# Fitting an antibody to a Haloferax Roadblock/LAMTOR2 protein

The surface this antibody Fv covers spans an N-terminal helix, a pair of strands and a neighbouring stretch of helix and loop, with acidic side chains scattered among hydrophobic ones. It belongs to our target, a Roadblock/LAMTOR2 domain-containing protein from Haloferax.

Target: MVRDTAHRLAEYLSRRIGDELRTVVIADGDGYELEYIRDDLSERYTERTLADVVSDLRVETPLSAPSVDSPPAGERRAVVYYYENAFVLQFPFSETERIIISVGTDAGTDLLWFIEDCRRIVDRSG

Starting design: VH: QVQLVQSGSEVKKPGASVKVSCKASGYTFTDYSISWVRQAPGQGLEWMGWIRAVDGRTKYGNNLQGRVTVTTDTSTATAYMEVRSLTSDDTAVYYCARQSLVPSGKPFDVWGQGTLVTVSS VL: DVVMTQSPLSLPVTLGQPASISCRSSQSVSSKYFNNQVNWFQQRPGQSPRRLIYKASYRASGVPDRFSGSGSGTTFTLKISRVEAEDVGIYYCMQFYRNVPTFGQGTKVEIK

This is the structural model for those sequences.
């Protein structure tokens, strides 16, 4: 189920965004499964460093436990982390599973520009 | 310099269990997985399963799931493979090999020397 | 379930001549990022397997340049440009797909 979904997502993204697709990972319970990693990045990760990254994301954004019963913005559909060289997106799949993708910044140009505009304002107030 | 050193050959009776060790050296044990592969006399290579050292996650081949258990001890950088309820069909050389679930690791780049397990009455 | 089919299963060769081994995957690969996980191994008599080729075409460290790999999609080939006596043994292809390694049946290479 989640493996088949992650596989279809990796195939779709590979065709749609090519080399901007960096990783597709399934996180479940305390573990993870690597569905896809771009060739050049595979030399920068070990099984341990991928485990560490997934563990950090799990701690930063727990899969469930909303703070209110009916938040005004509706249910959370995804979490986006914006790094200097990548977007990391998390998509809840079940009570214990999420799909995590990493894409290059060119894949999210419109959202990227919005975030950068906000950062320019924030950085100038310091 | 990367090495996998396996425990010695064993002779077992049908119905017994066997546990083979695979001691790793020359690399950070938790950076990789260990796969187990067996080869019956005159036969090809059969993958049995792998274990990911960093978190103990496992995956097994279809033929032996249920009779095979793989484990690690990260403090000694050692992987173990146990086959229960042995039959004469389990007579084989059992290999451990370094596995990478990240393609850059170039899976199966280092193999142990093999452990002959003979099952006979 | 992936099945890797090797051809031929037995390959008698003459020293100094080329040799070619084919491997076909039952898995239809839909993107280039998934079809490059084919490896080739050599097992000399009485020895552990040794990796020769990874990612279909890259030679592993210490492997002589007379060995080369090629292929994409479902069909992959190992070539030995000039067979030497030390090349006697059994050769296996293996596809690593969705965290499952699958070996071919093996090709026994012998000197005529």
């Amino acid at each position: 189920m989640v493996r088949d979904t992650a596989h279809r997502l990796a195939e779709y993204l590979s065709r749609r965004i090519g080399d901007e697709l960096r990783t597709v990972v399934i996180a479940d319970g305390d573990g993870y499964e690597l569905e896809y990693i771009r060739d050049d990045l595979s030399e920068r990760y070990t099984e341990r460093t991928l485990a560490d990254v997934v563990s950090d994301l799990r701690v930063e954004t727990p899969l469930s436990a909303p703070s209110v019963d009916s938040p005004p913005a509706g249910e959370r559909r995804a979490v986006v982390y914006y790094y200097e060289n990548a977007f990391v997106l998390q998509f809840p799949f079940s009570e214990t599973e999420r799909i995590i993708i990493s894409v290059g910044t060119d894949a999210g140009t419109d959202l990227l520009w919005f975030i950068e505009d906000c950062r320019r304002i924030v950085d100038r107030s310091g | 310099q990367v090495q996998l050193v396996q425990s010695g050959s064993e002779v077992k009776k049908p119905g017994a269990s066997v546990k083979v060790s695979c001691k790793a050296s020359g690399y950070t044990f938790t950076d990789y997985s260990i796969s187990w592969v067996r080869q019956a006399p005159g036969q090809g290579l059969e993958w049995m399963g792998w274990i990911r050292a960093v978190d103990g996650r496992t995956k097994y081949g279809n033929n032996l799931q249920g009779r095979v258990t793989v484990t690690t001890d990260t403090s000694t950088a050692t992987a173990y493979m146990e086959v229960r309820s042995l039959t004469s069909d389990d007579t084989a050389v059992y290999y451990c090999a370094r596995q990478s679930l990240v393609p850059s690791g170039k899976p199966f780049d280092v193999w142990g020397q093999g452990t002959l397990v003979t099952v006979s009455s | 379930d992936v099945v890797m089919t090797q051809s031929p299963l037995s390959l008698p060769v003459t020293l100094g001549q080329p040799a070619s081994i084919s491997c076909r995957s039952s898995q239809s690969v839909s993107s280039k990022y998934f079809n490059n996980q084919v490896n080739w191994f050599q097992q000399r008599p009485g020895q552990s397997p040794r990796r020769l080729i990874y990612k279909a075409s890259y030679r592993a460290s210490g492997v002589p340049d007379r060995f080369s790999g090629s292929g994409s999609g479902t069909t992959f080939t190992l070539k030995i440009s000039r067979v030497e006596a030390e090349d006697v043994g059994i050769y296996y292809c293996m596809q690593f797909y969705r965290n499952v390694p699958t070996f071919g049946q093996g090709t026994k290479v012998e000197i005529k």

Every structure and binding change here is computed, not measured in a laboratory. HC and LC mark the binder's heavy and light chains, and residues without either label are the target's. Numbering is sequential along each chain.

## LC F34S/N35R

Does LC F34S/N35R hurt binding?

Prediction: Yes, badly. In the starting design, LC Phe34 rests against His7, while LC Asn35 has no lasting partner. The candidate cannot be placed reliably on the target, so contacts do not explain the drop.

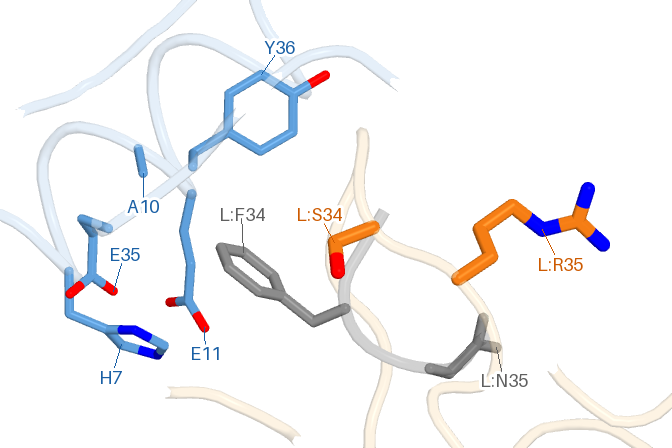
LC F34S/N35R overlaid on the earlier pose near His7 and Tyr36, with old side chains gray, new ones orange and target residues blue. Throughout, dashed lines are the polar contacts of just the one model drawn; only those that persist from model to model count as bonds in the text.

## HC S33V/L101Y and LC S31D

Do these three mutations help or hurt?

Prediction: They hurt greatly. HC Ser33 and HC Leu101 both hold Glu47, whereas LC Ser31 makes no steady contact. No dependable pose emerges, but valine lacks serine's hydrogen-bonding hydroxyl, which may contribute.

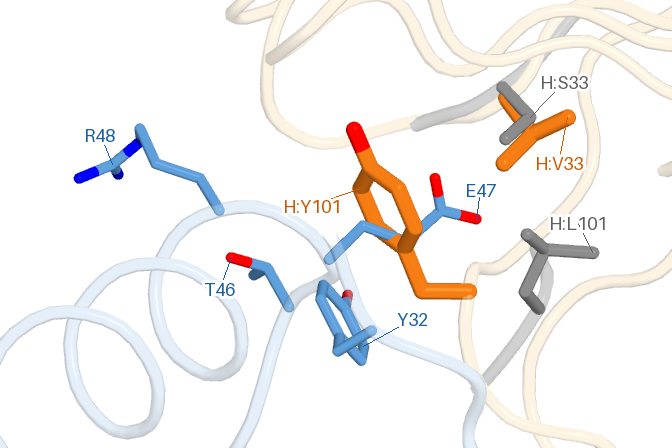
HC S33V/L101Y overlaid on the earlier pose around Glu47.

## HC P107A and LC K32T/A56V

Is this candidate better or worse than the running best?

Prediction: Better, and it becomes the running best. None of the original residues steadily touches the target, and of the replacements only LC Thr32 grazes Ser14. Elsewhere, HC Pro103 and HC Gly105 gain backbone hydrogen bonds to Ser42 and Glu43, respectively. CDR-H3 may settle more favorably, though no single mutation can take the credit.

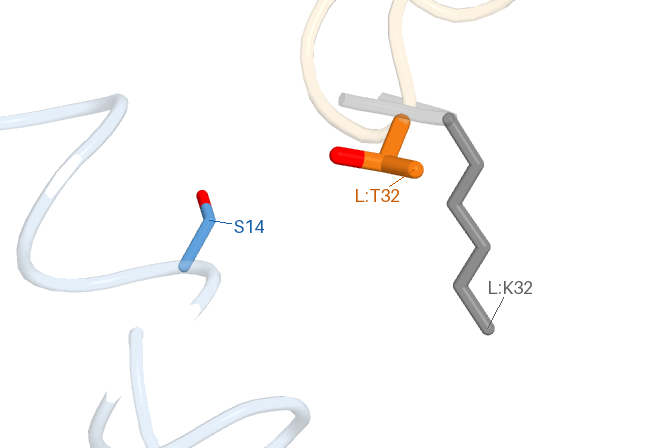
LC K32T beside Ser14.

## HC L101K/V102Y

Does HC L101K/V102Y weaken binding?

Prediction: Yes, severely. HC Leu101 lies against Glu47, and HC Val102 nestles among Leu34, Ser42, Thr46 and Glu47. Tyrosine may be too bulky there, but without a trustworthy pose this remains an inference.

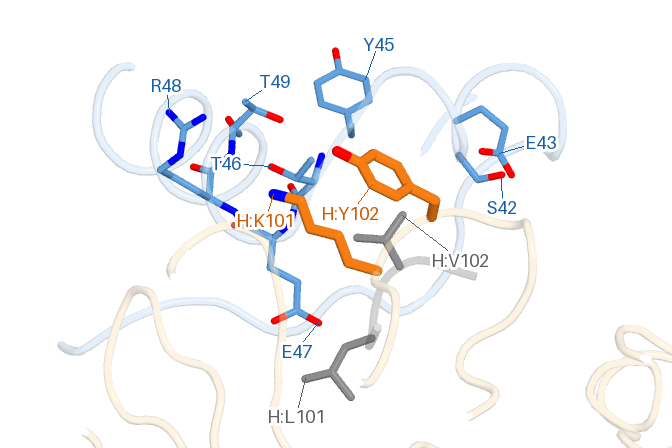
HC L101K/V102Y overlaid on the earlier pose near Ser42, Thr46 and Glu47.

## LC F34S/N35R, revisited

On the current running best, does this pair help or hurt?

Prediction: Neither, so it is not kept. LC Ser34 gives up phenylalanine's packing with His7 and Glu35. LC Arg35 forms a salt bridge with Asp39, which asparagine only leaned against, while LC Lys55 loses its own. These changes may cancel. The same pair fared far worse earlier, so background matters.

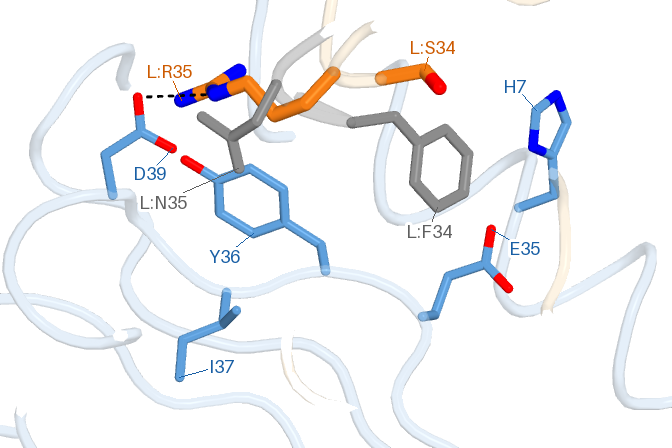
LC F34S/N35R with His7, Glu35 and Asp39.

## HC T30V/D31E/L101I

Do these mutations leave binding better or worse?

Prediction: Far worse. HC Val30 sits more snugly against Arg48, and HC Ile101 preserves leucine's contacts. HC Glu31 keeps the Arg48 salt bridge but loses aspartate's hydrogen bond to Thr46 and its backbone bond with Glu47. The extra methylene may put the loop out of register despite conserving charge.

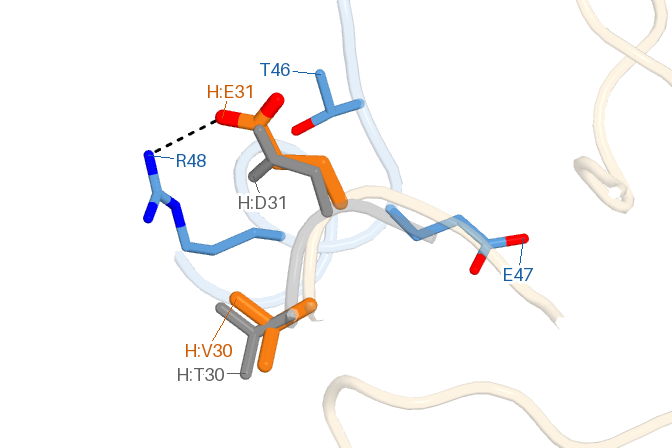
HC T30V/D31E with Thr46, Glu47 and Arg48.

## HC Y32T/R57N/L101A

Does this trio hurt binding?

Prediction: Yes, greatly. HC Tyr32 brushes Glu47 and HC Leu101 presses against it, while HC Arg57 pairs with Asp28 and Glu33. The candidate's placement is uncertain, but neutral asparagine cannot supply those salt bridges, a plausible cost.

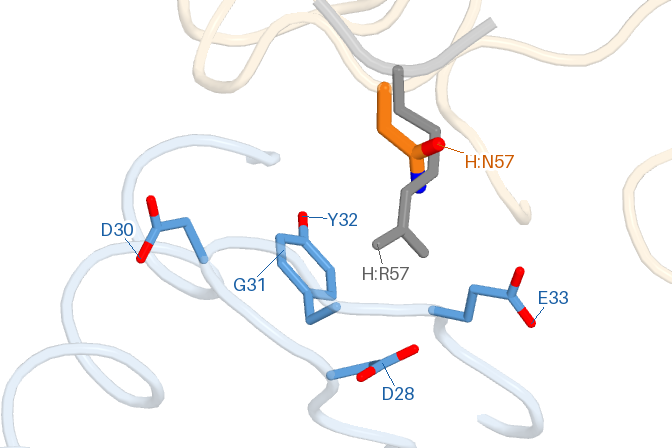
HC R57N near Asp28 and Glu33.

## HC T28K/D31S/S33G

Does HC T28K/D31S/S33G help or hurt?

Prediction: It hurts badly. Lysine replaces a threonine that skims positively charged Arg48, HC Asp31's countercharge disappears, and HC Ser33 loses the hydroxyl that suits Glu47. Any of these could matter, and there is no reliable pose to decide among them.

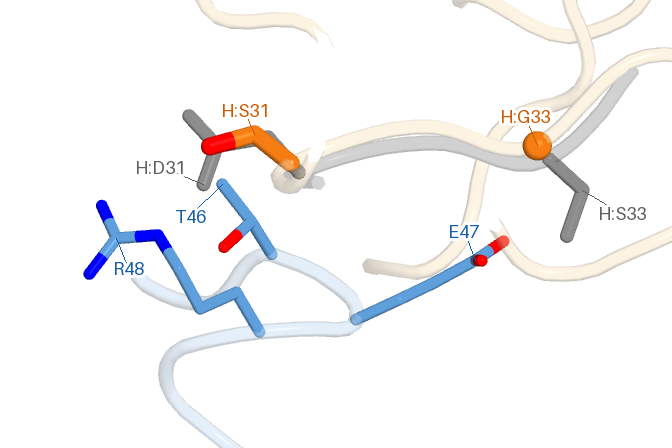
HC D31S/S33G overlaid on the earlier pose beside Thr46, Glu47 and Arg48.

## HC Y32R and LC Y33N

Is binding better or worse with these two tyrosines replaced?

Prediction: Worse. HC position 32 only grazes Glu47 either way. LC Tyr33 hydrogen-bonds to His7 and spreads across His7, Ala10, Glu11 and Tyr36, whereas asparagine reaches only Tyr36. Losing that broad ring probably matters, although the HC Asp31 bond to Thr46 and the HC Arg57 bridge to Asp28 also vanish.

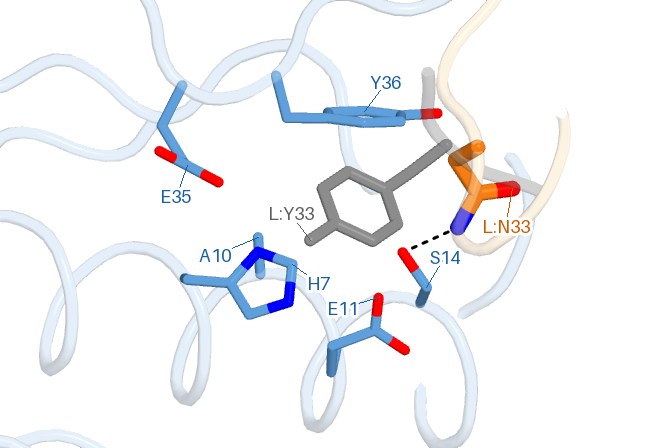
LC Y33N with His7, Ala10, Glu11 and Tyr36.

## HC Y32K/V102L

Does HC Y32K/V102L hurt binding?

Prediction: Yes, it does. HC Lys32, like tyrosine, hardly reaches Glu47. HC Leu102 picks up Leu50 but leaves Leu34 and Ser42, and HC Gly105 loses its backbone bond to Glu43. The longer side chain may displace the loop.

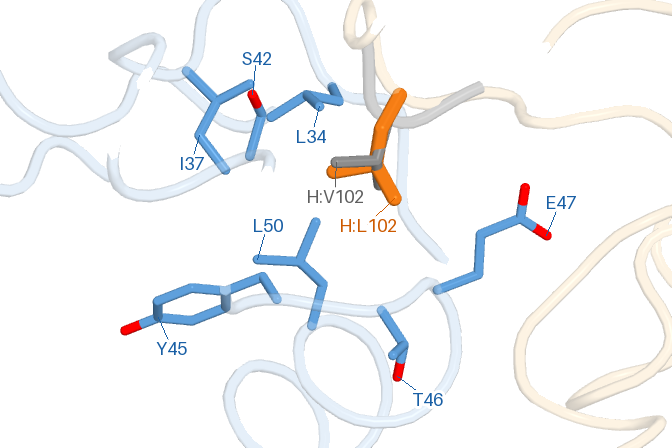
HC V102L among Leu34, Ser42, Glu47 and Leu50.

## HC D55N/P103I

Does this pair help or hurt?

Prediction: It hurts severely. HC Asp55 only skims target Gly31 and Tyr32, while HC Pro103 contacts Ile37 and makes a backbone bond to Ser42. Proline's rigidity may shape the loop, but the candidate yields no credible pose to check.

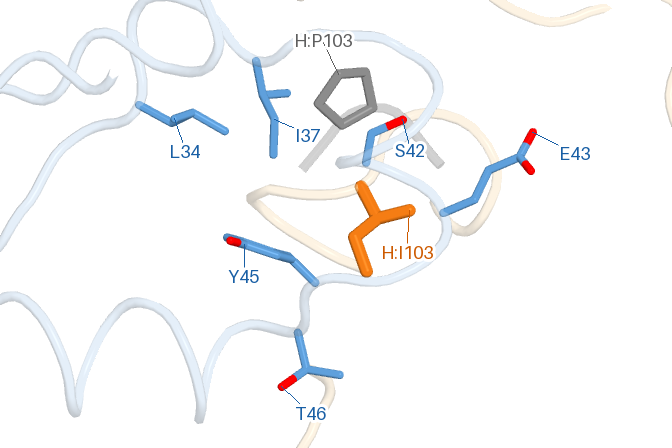
HC P103I near Ile37 and Ser42.

## HC Y32I/L101D/V102L

Does this candidate bind better or worse than the running best?

Prediction: Much worse. HC Ile32 stays peripheral, and HC Leu102 trades Ser42 and Glu47 for Ile37, Tyr45 and Leu50. HC Asp101 keeps the backbone bond to Glu47 but replaces leucine's packing with a nearby negative charge. Repulsion likely contributes, as may the lost bridge between HC Arg57 and Asp28.

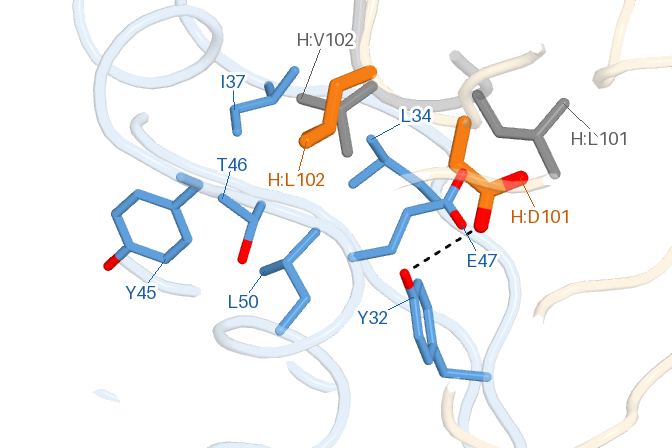
HC L101D/V102L with Ile37, Tyr45, Glu47 and Leu50.

## HC S104Y/G105K

Does HC S104Y/G105K weaken binding?

Prediction: Yes, it does. HC Tyr104 gains packing with Ile37 and Ser42 and a backbone bond to Glu43, where serine made only glancing contact. However, HC Lys105 loses glycine's bond to Glu43, and HC Pro103 loses its Ile37 packing and Ser42 bond. The added bulk seems to unseat existing contacts.

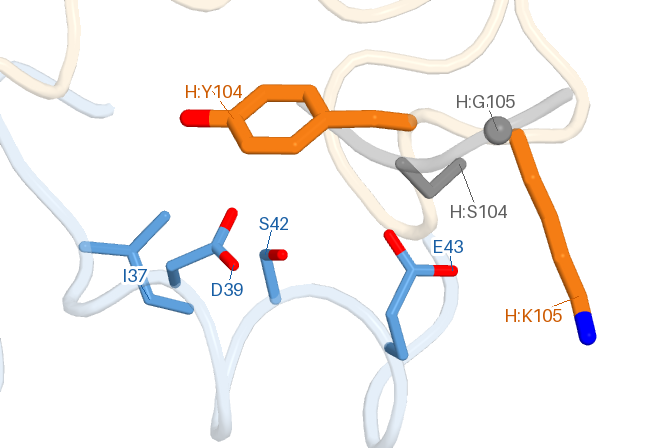
HC S104Y/G105K with Ile37, Ser42 and Glu43.

## HC Y32K/P103L

Does HC Y32K/P103L help or hurt?

Prediction: It hurts greatly. HC Tyr32 has little contact to lose, whereas HC Pro103 engages Ile37 and Ser42. Again a candidate lacking this proline cannot be placed convincingly, suggesting that hydrophobicity cannot replace its ring, though neither candidate isolates it.

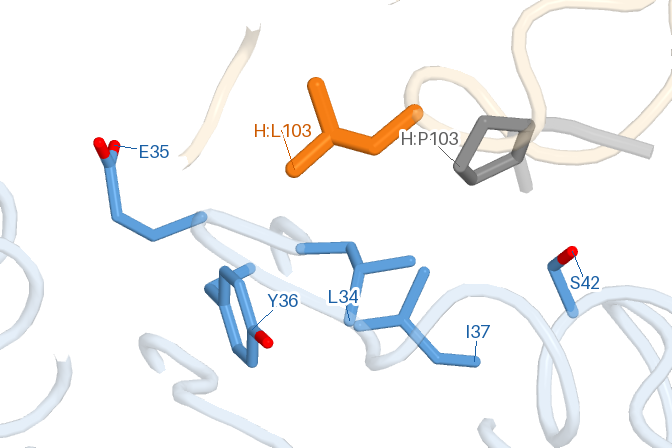
HC P103L near Leu34, Ile37 and Ser42.

## HC D31H/R52W and LC K55N

Do these mutations leave binding better or worse?

Prediction: Far worse. They remove HC Asp31's bridge to Arg48, LC Lys55's bridge to Asp39, and the HC Arg52 side chain that bonds to target Tyr32's backbone. With the new pose unresolved, we cannot divide the blame.

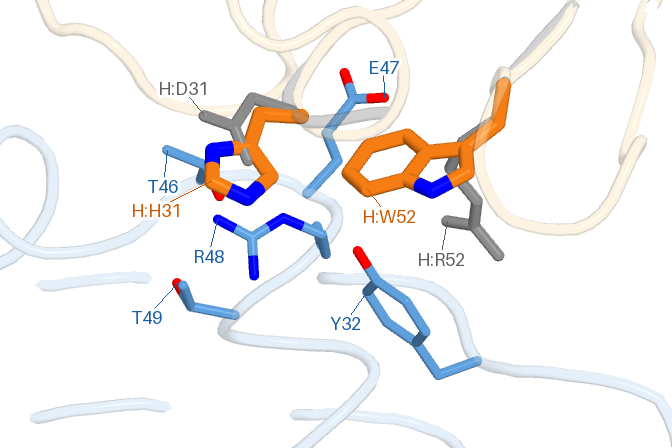
HC D31H/R52W overlaid on the earlier pose near target Tyr32, Glu47 and Arg48.

## LC F34S/N36P

Does LC F34S/N36P hurt binding?

Prediction: No, it helps, and this becomes the running best. LC Ser34 merely brushes Tyr36, where phenylalanine lay against His7 and Glu35. LC position 36 has no steady partner before or after, and LC Lys55 loses its Asp39 bridge. These contacts do not explain the gain; proline may favor a useful CDR-L1 shape.

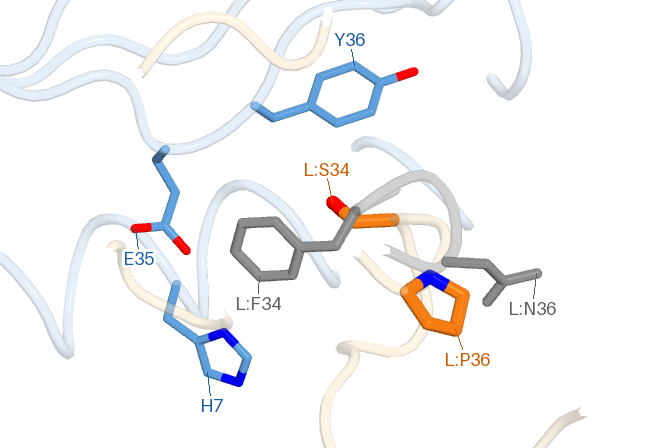
LC F34S/N36P with His7, Glu35 and Tyr36.

## HC S33T/V54T and LC S34V

Do these three mutations help or hurt?

Prediction: They hurt. HC Thr33 keeps serine's bonds to Glu47, and LC Val34 still only grazes Tyr36. HC Thr54 exchanges Ala51 for Glu47, while HC Val102 loses Ile37 and Thr46. Disturbed packing may outweigh the return of LC Lys55's bridge to Asp39.

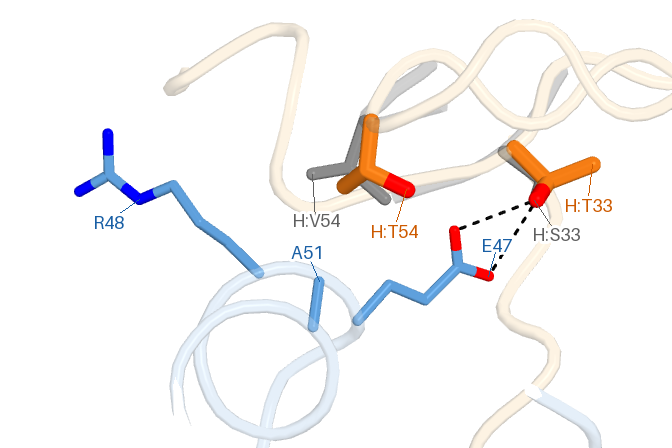
HC S33T/V54T with Glu47, Arg48 and Ala51.

## What does this target want?

The overall best carries HC P107A and LC K32T/F34S/N36P/A56V. It is predicted to bind better than the start, with moderate confidence in the modelled interface.

Final design: VH: QVQLVQSGSEVKKPGASVKVSCKASGYTFTDYSISWVRQAPGQGLEWMGWIRAVDGRTKYGNNLQGRVTVTTDTSTATAYMEVRSLTSDDTAVYYCARQSLVPSGKAFDVWGQGTLVTVSS VL: DVVMTQSPLSLPVTLGQPASISCRSSQSVSSTYSNPQVNWFQQRPGQSPRRLIYKVSYRASGVPDRFSGSGSGTTFTLKISRVEAEDVGIYYCMQFYRNVPTFGQGTKVEIK

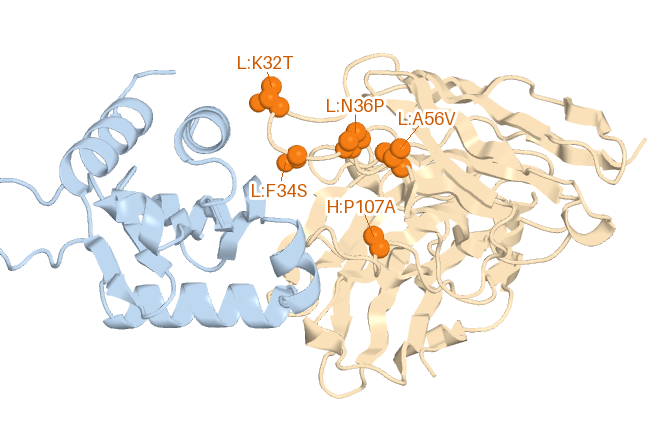
The final complex, with the target pale blue, the binder pale orange and side chains that differ from the start as orange spheres.

The predictions favor a close fit around Glu47: a small hydroxyl at HC Ser33, nonpolar packing from HC Leu101, and a short acid at HC Asp31 that also engages Thr46 and Arg48. Along the strands, they favor HC Arg52 and HC Arg57 bonding to target Tyr32's backbone, with the latter also bridging Asp28 and Glu33.

They also favor compact hydrophobic residues at HC Val54, HC Val102 and HC Pro103, small ones at HC Ser104 and HC Gly105, and a broad aromatic at LC Tyr33. Because mutations came in groups, these individual preferences are inferences.

The predictions argue against enlarging the CDR-H3 tip, placing an acid beside Glu47, or assuming that a conservative swap is harmless. The modelled gains come from positions at or beyond the rim of the interface, with its central residues left intact.